# A nanobody against the phage protein NinX

The target is a NinX family phage protein from Morganellaceae: MNKYRDKSDYEINKLIARLNDGIHIDDEITDIDCYIQSQSSPSSVLSCNGHISYLIYDFCNNPSDAMPIVIENGISLIFDTGCKAWVAGIAYWVDGCEWQISYEVERMNQYRAAMELFLMMKDAENEK

The starting nanobody, numbered sequentially along its chain, is: QVQLVESGGGLVQAGGTLKLSCAASGSTDGIVHMAWYRQAPGKQRELVASILSSGRAFYADSVKGRFTISKDNAENTLYLRMNSLKPEDTAVYYCKAKQIKYYKDGVYWGQGTQVTVSS

Predicted complex (target, then binder):
């Protein structure tokens, strides 16, 4: 069972951001944060790099945030035309035959699917 | 964390039949593919048959039509039914499983079971 399935994109983005030592999440909301939030989606995570600038992250919806994670972790994304949905999984060779993908996360949003898989992979690393 | 134990090997006359079993135990969640390999003395280990979770099976040309691979998903047991055995089928037969679980890529082998076909 995927414990991330019912979390909001914001919750997922926050979890991913907290795994990155270079991202500092400001949990206090300020007038500047309210303005920046109004110019971005409600799923966005704000990071204060120093006290003079903000970075906006949305791993679930922004390819430039998501794809480095996908690439770094060897996550495969395929579109299943039968189900008309994206699958995030791990590619593997079936001896004597063909490449296959494990169907780890299936969603309409490929980046959200990949980020759920990433978090599940990190959980497996930490449960040892 | 996956253990594979083969059984069912033995000595049989040419033209005979054997059924090999491979019981999988331990943390078997995420096994995506299983296969039978064999190794004759002085030869490299070769693929005999493989099976996907869908039940689709693939066979080496040398055994096609004579061997049947199957899997009991409820018991996590892989089978190889070998008919019309020939002396060239003499080998140690190995079970292989591939597991994918949250980016954990695991390949597991059994210890093998001897099949000897006398002429």
């Amino acid at each position: 069972m995927n414990k991330y399935r019912d979390k909001s994109d914001y919750e997922i983005n926050k979890l991913i951001a907290r795994l990155n030592d270079g991202i500092h999440i400001d949990d206090e909301i300020t007038d500047i944060d309210c303005y920046i939030q109004s110019q971005s989606s409600p799923s966005s995570v704000l990071s204060c790099n120093g006290h003079i600038s903000y970075l906006i992250y949305d791993f679930c919806n922004n390819p430039s945030d998501a794809m480095p994670i996908v690439i770094e972790n060897g996550i495969s994304l395929i579109f299943d035309t039968g189900c008309k949905a994206w699958v995030a999984g791990i590619a593997y060779w079936v001896d004597g035959c063909e490449w296959q993908i494990s169907y780890e996360v299936e969603r309409m949003n490929q980046y959200r699917a990949a980020m759920e898989l990433f978090l599940m992979m990190k959980d497996a690393e930490n449960e040892k | 964390q996956v253990q594979l134990v083969e059984s069912g090997g033995g000595l049989v006359q040419a033209g005979g039949t054997l059924k090999l079993s491979c019981a999988a135990s331990g943390s078997t969640d995420g096994i995506v593919h299983m296969a039978w390999y064999r190794q004759a003395p002085g030869k490299q280990r070769e693929l005999v048959a493989s099976i996907l979770s869908s039940g689709r099976a693939f066979y080496a040309d040398s055994v096609k039509g004579r061997f049947t691979i199957s899997k009991d998903n409820a018991e996590n047991t892989l089978y190889l039914r070998m008919n019309s055995l020939k002396p060239e089928d003499t080998a140690v037969y190995y079970c292989k499983a591939k597991q994918i679980k949250y980016y954990k890529d695991g390949v597991y082998w059994g210890q093998g079971t001897q099949v000897t076909v006398s002429s």

All structures and binding outcomes here are computed predictions, not measurements.

## Trial 1: F58Q and K96D

The starting design, the first template, has no reliable pose and so no assignable contacts. Its CDR2 Phe58 becomes glutamine and its CDR3 Lys96 becomes aspartate. In simulations, the variant is predicted to bind less favorably than the template. Its pose is also uncertain, so neither the lost ring nor the reversed charge can be blamed.

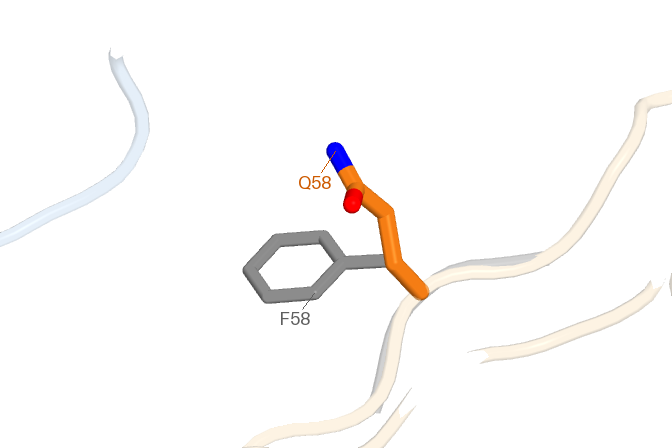
F58Q, with the old binder laid onto the new pose and no target residue near enough to draw; close-ups show old side chains gray, new ones orange and target residues blue. Dashes in these pictures mark polar contacts in a single prediction; the text counts only contacts that most of the models share.

## Trial 2: A35K

Binder Ala35, in CDR1 and without known partners, becomes a long, charged lysine. Following this substitution, the complex shows impaired predicted binding. No dependable pose emerges to explain why.

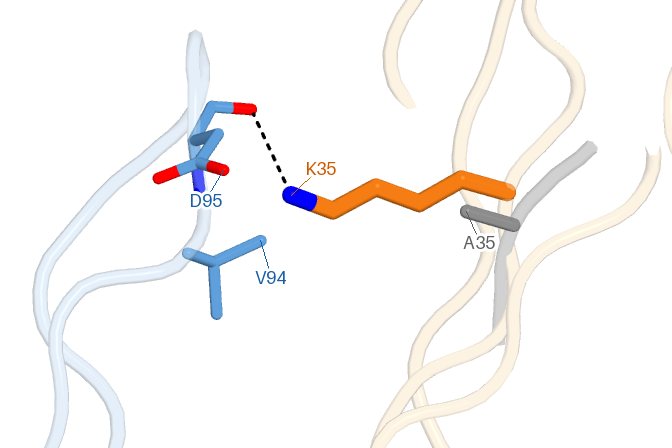
A35K, with target Val94 and Asp95.

## Trial 3: L52V, F58L and K104G

Three binder side chains of unknown placement shrink: Leu52 and Phe58 in CDR2, and Lys104 in CDR3. Carrying these substitutions, the binder is predicted to be weaker than the template. The docking stays unresolved and offers no reason.

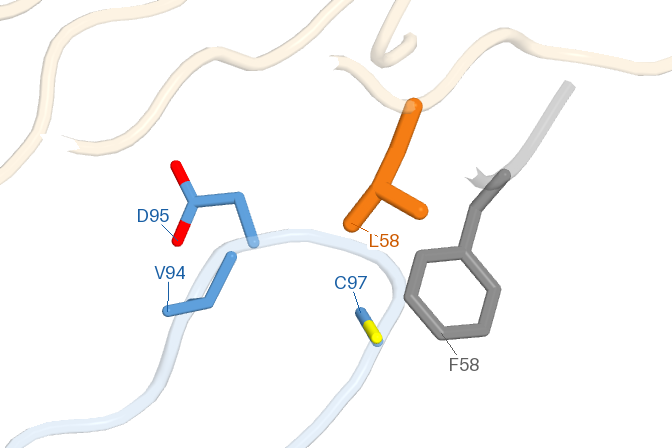
F58L, with target Val94, Asp95 and Cys97.

## Trial 4: V32I, H33W and Y103M

In the still unplaced binder, Val32 and His33 of CDR1 grow larger, while Tyr103 of CDR3 loses its ring. The variant is predicted to bind less favorably than the template, again without trustworthy contacts to interpret.

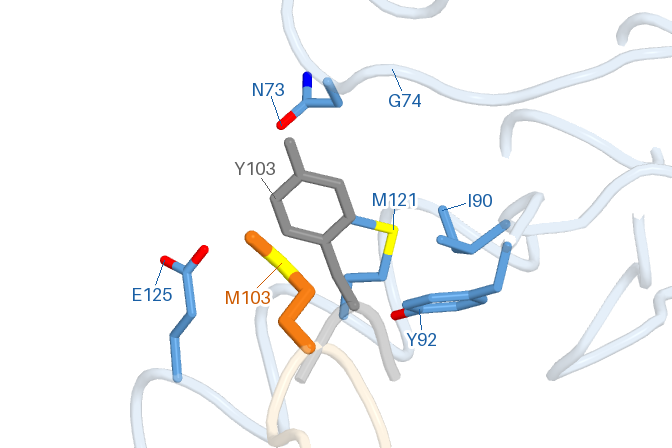
Y103M, with target residues including Ile90, Tyr92 and Met121.

## Trial 5: Y103F

Binder Tyr103, its partners unknown, loses only its hydroxyl. Following Y103F, predicted binding is essentially unchanged. The hydroxyl may be dispensable, though the uncertain pose makes this weak evidence. The starting design remains the template.

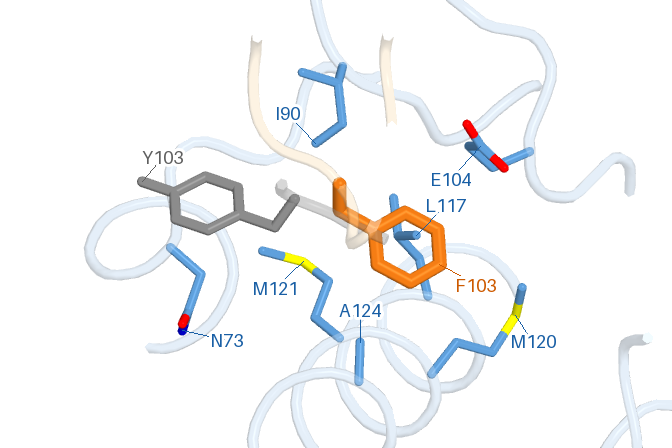
Y103F, with target residues including Ile90, Leu117, Met120 and Met121.

## Trial 6: H33N and L52M

Binder His33 and Leu52, neither with established contacts, become asparagine and methionine. Carrying both, the binder improves in predicted binding and becomes the template.

A credible pose now appears. Asn33 rests against target Val94 and hydrogen-bonds to the backbone of Asp95, while Met52 lies against target Val94 and Gln100. Together they plausibly anchor the binder at this strand and its adjoining loop.

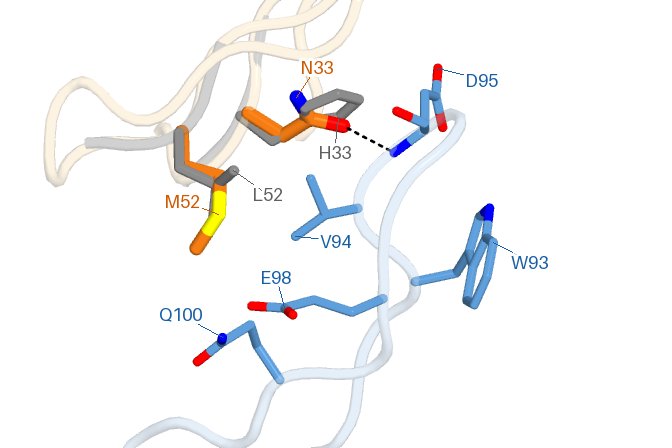
H33N and L52M, with the old binder laid onto the new pose, near target Val94, Asp95 and Gln100.

## Trial 7: I100L and D105I

In CDR3, Ile100 touches target Ile90 and Tyr92, and meets the target's Tyr103 through packing and a backbone hydrogen bond. Binder Asp105 has no steady partner. With leucine and isoleucine in their places, the variant is predicted to bind more favorably and becomes the template.

Leu100 keeps the packing against both target tyrosines, and Ile105 joins it on Tyr92. The loop also rearranges: binder Tyr103 takes over the backbone bond, and binder Tyr102 shifts toward target Lys128. Replacing an idle charge with a hydrocarbon beside an aromatic ring probably helps, though neither substitution is tested alone.

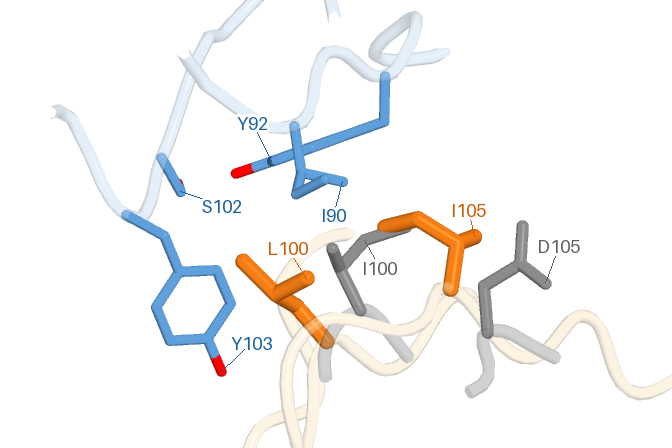
I100L and D105I, with target Ile90, Tyr92, Ser102 and Tyr103.

## Trial 8: S50D and K101S

Binder Ser50, in CDR2, sits against target Asp95 and hydrogen-bonds to its backbone; binder Lys101 only grazes target Tyr103. Following S50D and K101S, the complex shows greatly impaired predicted binding.

Ser101 is just as peripheral, but Asp50 puts a negative charge beside target Asp95. The bonds from binder positions 50 and 33 to the Asp95 backbone both disappear, and binder Lys104 nears target Lys128. Repulsion between the aspartates is the likeliest cause.

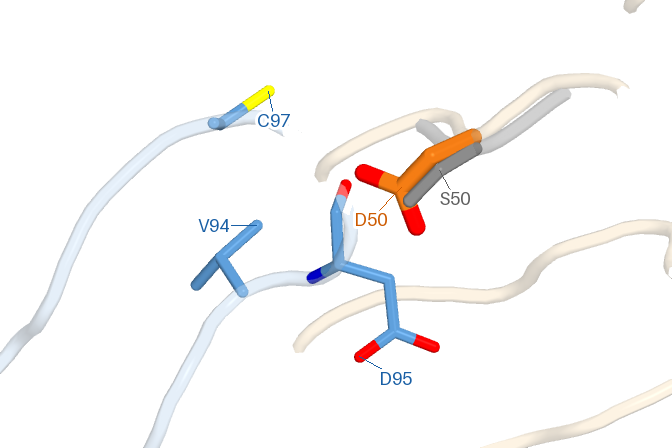
S50D, with target Val94, Asp95 and Cys97.

## Trial 9: N33R and I105Y

Binder Asn33 contacts target Val94 and the Asp95 backbone, and binder Ile105 leans on target Tyr92. Carrying arginine and tyrosine instead, the binder is predicted to be far weaker. It no longer settles into a reliable pose. Either larger side chain might disturb the fit, despite the attraction arginine could offer Asp95.

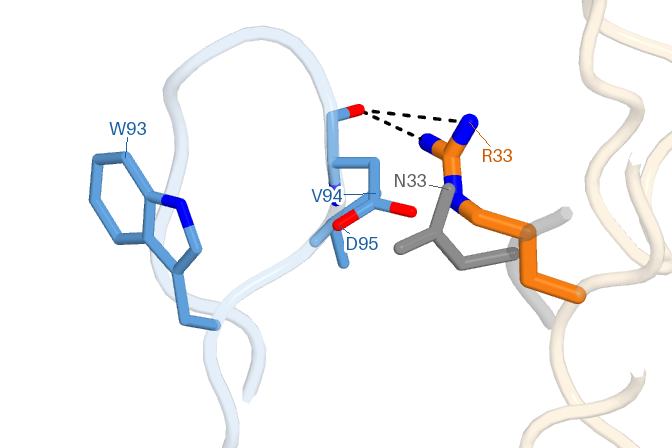
N33R, with target Trp93, Val94 and Asp95.

## Trial 10: N33V, S54N and F58V

Binder Asn33, on target Val94 and Asp95, becomes valine. In CDR2, Ser54, which lacks a steady partner, becomes asparagine, and Phe58, on target Gly96 and Cys97, becomes valine. In simulations of the complex, the variant is predicted to bind more favorably, and it is the new template.

Val33 gives up the hydrogen bond but touches both Tyr92 and Val94 of the target. Val58 keeps the ring's partners, and Asn54 stays free. Binder Leu100 and Tyr103 leave the target's Tyr103 for Ile90. Better nonpolar packing may explain the gain, which belongs to the substitutions as a group.

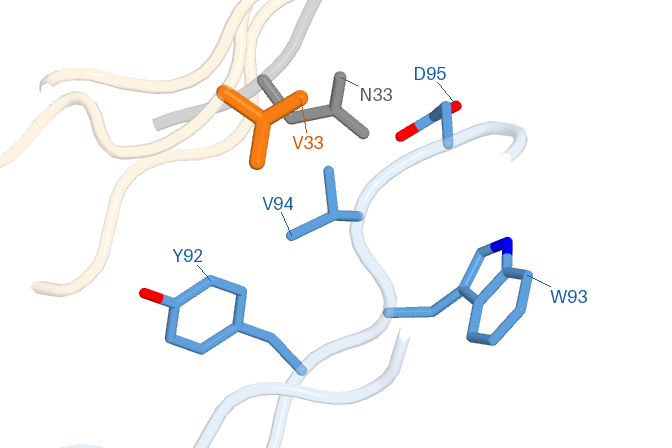
N33V, with target Tyr92, Trp93, Val94 and Asp95.

## Trial 11: S50H and V58I

Both binder side chains grow: Ser50, bonded to the target's Asp95 backbone, and Val58, against target Gly96 and Cys97. Following these substitutions, predicted binding is severely impaired and the pose becomes uncertain. Position 58 has already accommodated phenylalanine, so crowding by His50 is the stronger suspect.

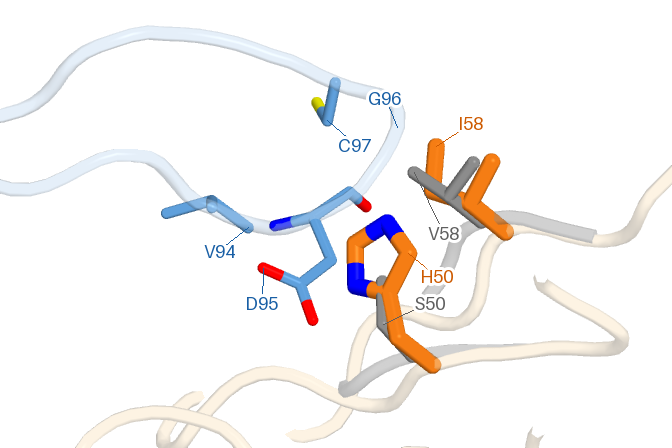
S50H and V58I, with target Val94, Asp95, Gly96 and Cys97.

## Trial 12: S50D, K98N and Y103F

Binder Ser50 and Lys98 both engage target Asp95, the lysine through a salt bridge, and Lys98 also bonds to the target's Trp93 backbone. Binder Tyr103 nestles among target Ile90, Glu104 and the helix residues Leu117, Met120, Met121 and Ala124. Carrying all three substitutions, the binder is far weaker in predicted binding.

No reliable pose remains. Adding a negative charge near Asp95 while removing a positive one probably matters more than losing the tyrosine hydroxyl.

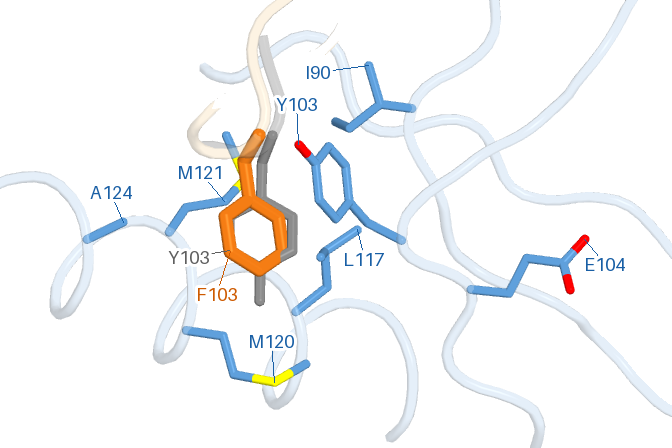
Y103F, with target residues including Ile90, Leu117, Met120 and Met121.

## Trial 13: S50Q, L100F and Y103S

Binder Ser50, at target Asp95, and Leu100, on target Ile90, both grow, while binder Tyr103 shrinks beside the target helix. The variant is predicted to bind far less favorably and has no dependable pose. Serine would leave the ring's hydrophobic site largely empty, but crowding by either other substitution could also contribute.

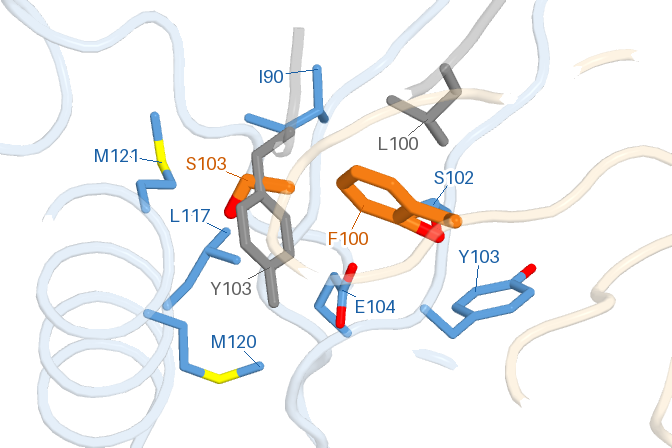
Y103S and L100F, with target residues including Ile90, Tyr103, Leu117 and Met120.

## Trial 14: Y102D

Binder Tyr102, in CDR3, lies against target Ala124 and Lys128. Following its replacement with aspartate, the complex shows improved predicted binding, and the variant becomes the template.

Asp102 retains only the Ala124 contact. Longer-range attraction to Lys128 is conceivable, but no salt bridge appears, and the contacts do not explain the gain.

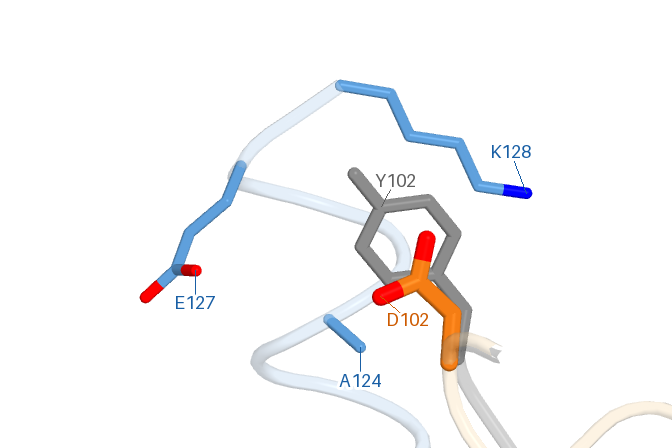
Y102D, with target Ala124, Glu127 and Lys128.

## Trial 15: V32D and K98E

Binder Val32 touches target Tyr92, while binder Lys98 pairs with target Asp95 and bonds to the Trp93 backbone. Carrying acidic residues at both positions, the binder is greatly impaired in predicted binding.

Asp32 hydrogen-bonds to Tyr92, but Glu98 loses both of the lysine's interactions and faces Asp95 with a like charge. Binder Val33, Ser50 and Leu100 also lose packing contacts. Repulsion probably outweighs the new bond.

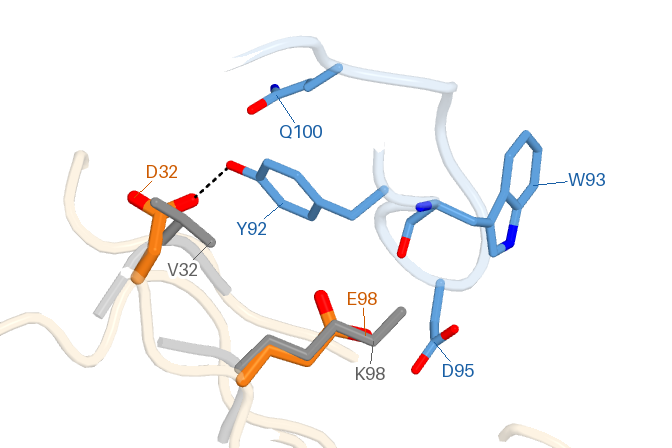
K98E and V32D, with target Tyr92, Trp93, Asp95 and Gln100.

## Trial 16: S50L and Y103D

Binder Ser50, bonded to target Asp95, becomes leucine, and binder Tyr103, between target Ile90 and the helix, becomes aspartate. In simulations, the variant is predicted to bind far less favorably and lacks a reliable pose. Both changes look mismatched: leucine's side chain cannot hydrogen-bond, and aspartate brings charge to a mostly nonpolar site bordered by target Glu104.

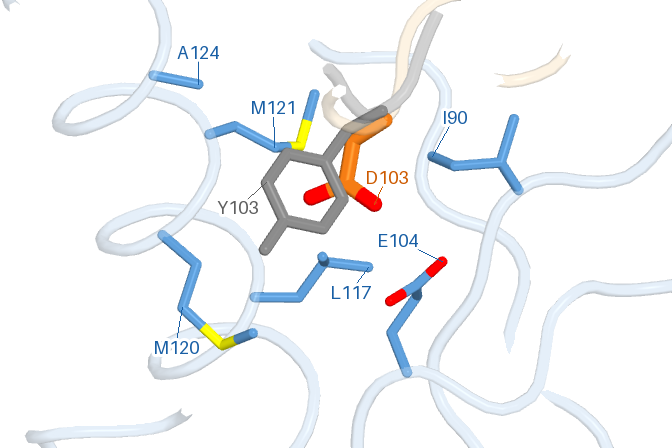
Y103D, with the variant laid onto the earlier design's pose, near target Ile90, Glu104, Leu117 and Met120.

## Trial 17: V33Y, M52L and Y103F

Binder Val33 touches target Tyr92 and Val94, Met52 touches target Val94 and Gln100, and the binder's Tyr103 sits against the helix. Following the three substitutions, predicted binding is about the same, and the template stays.

Phe103 keeps all the tyrosine's partners, suggesting that the ring is what matters. Tyr33 leaves target Tyr92 but hydrogen-bonds to Asp95 and the Trp93 backbone. Leu52 loses target Gln100, and the salt bridge from binder Lys98 disappears. Gains and losses may cancel.

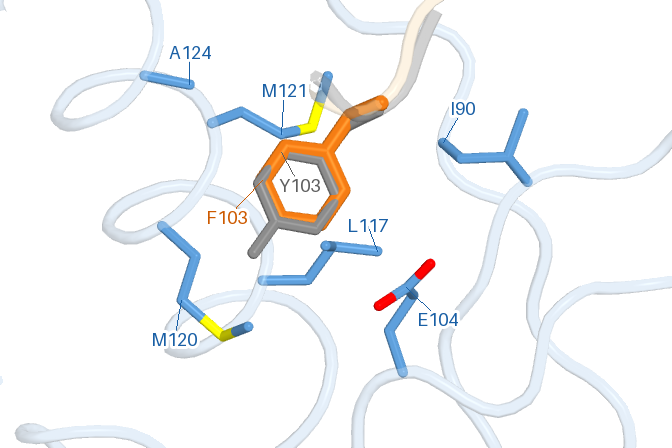
Y103F, with target Ile90, Glu104, Leu117, Met120, Met121 and Ala124.

## What the target wants from a binder

The best design comes from trial 14 and is predicted to bind far better than the start, with a well-defined interface. It carries H33V, L52M, S54N, F58V, I100L, Y102D and D105I: QVQLVESGGGLVQAGGTLKLSCAASGSTDGIVVMAWYRQAPGKQRELVASIMSNGRAVYADSVKGRFTISKDNAENTLYLRMNSLKPEDTAVYYCKAKQLKDYKIGVYWGQGTQVTVSS

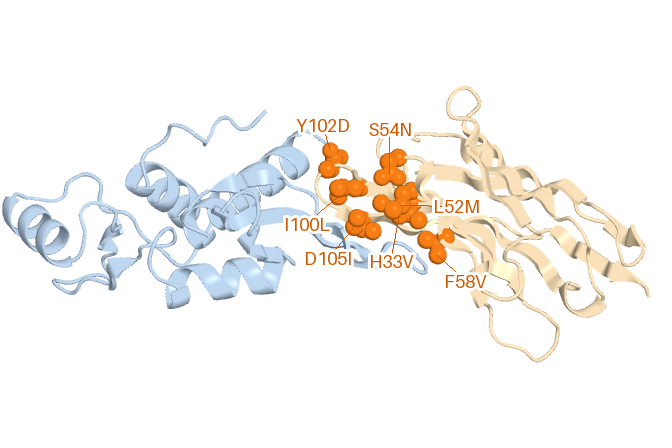
The final complex, with the target pale blue, the binder pale orange and side chains that differ from the start as orange spheres.

The predictions favor polar and positive partners around target Asp95. Binder Lys96 and Lys98 form salt bridges with it, framework Tyr37 and CDR2 Ser50 supply hydrogen bonds, and Leu47 packs alongside. Nearby, binder Arg56 pairs with target Glu98.

They also favor nonpolar cover for the target's strands: binder Val32, Val33, Leu100 and Ile105 over Ile90, Tyr92 and Val94, with Met52 on Val94 and Val58 on Gly96 and Cys97. Binder position 103 suits an aromatic ring, tyrosine or phenylalanine, against the helix, while neighboring position 102 does better with aspartate than tyrosine.

The predictions disfavor acidic residues facing target Asp95, anything larger than serine at binder position 50, and loss of the ring at binder position 103. Each of these was tried only alongside other substitutions, so the warnings rest on recurring patterns.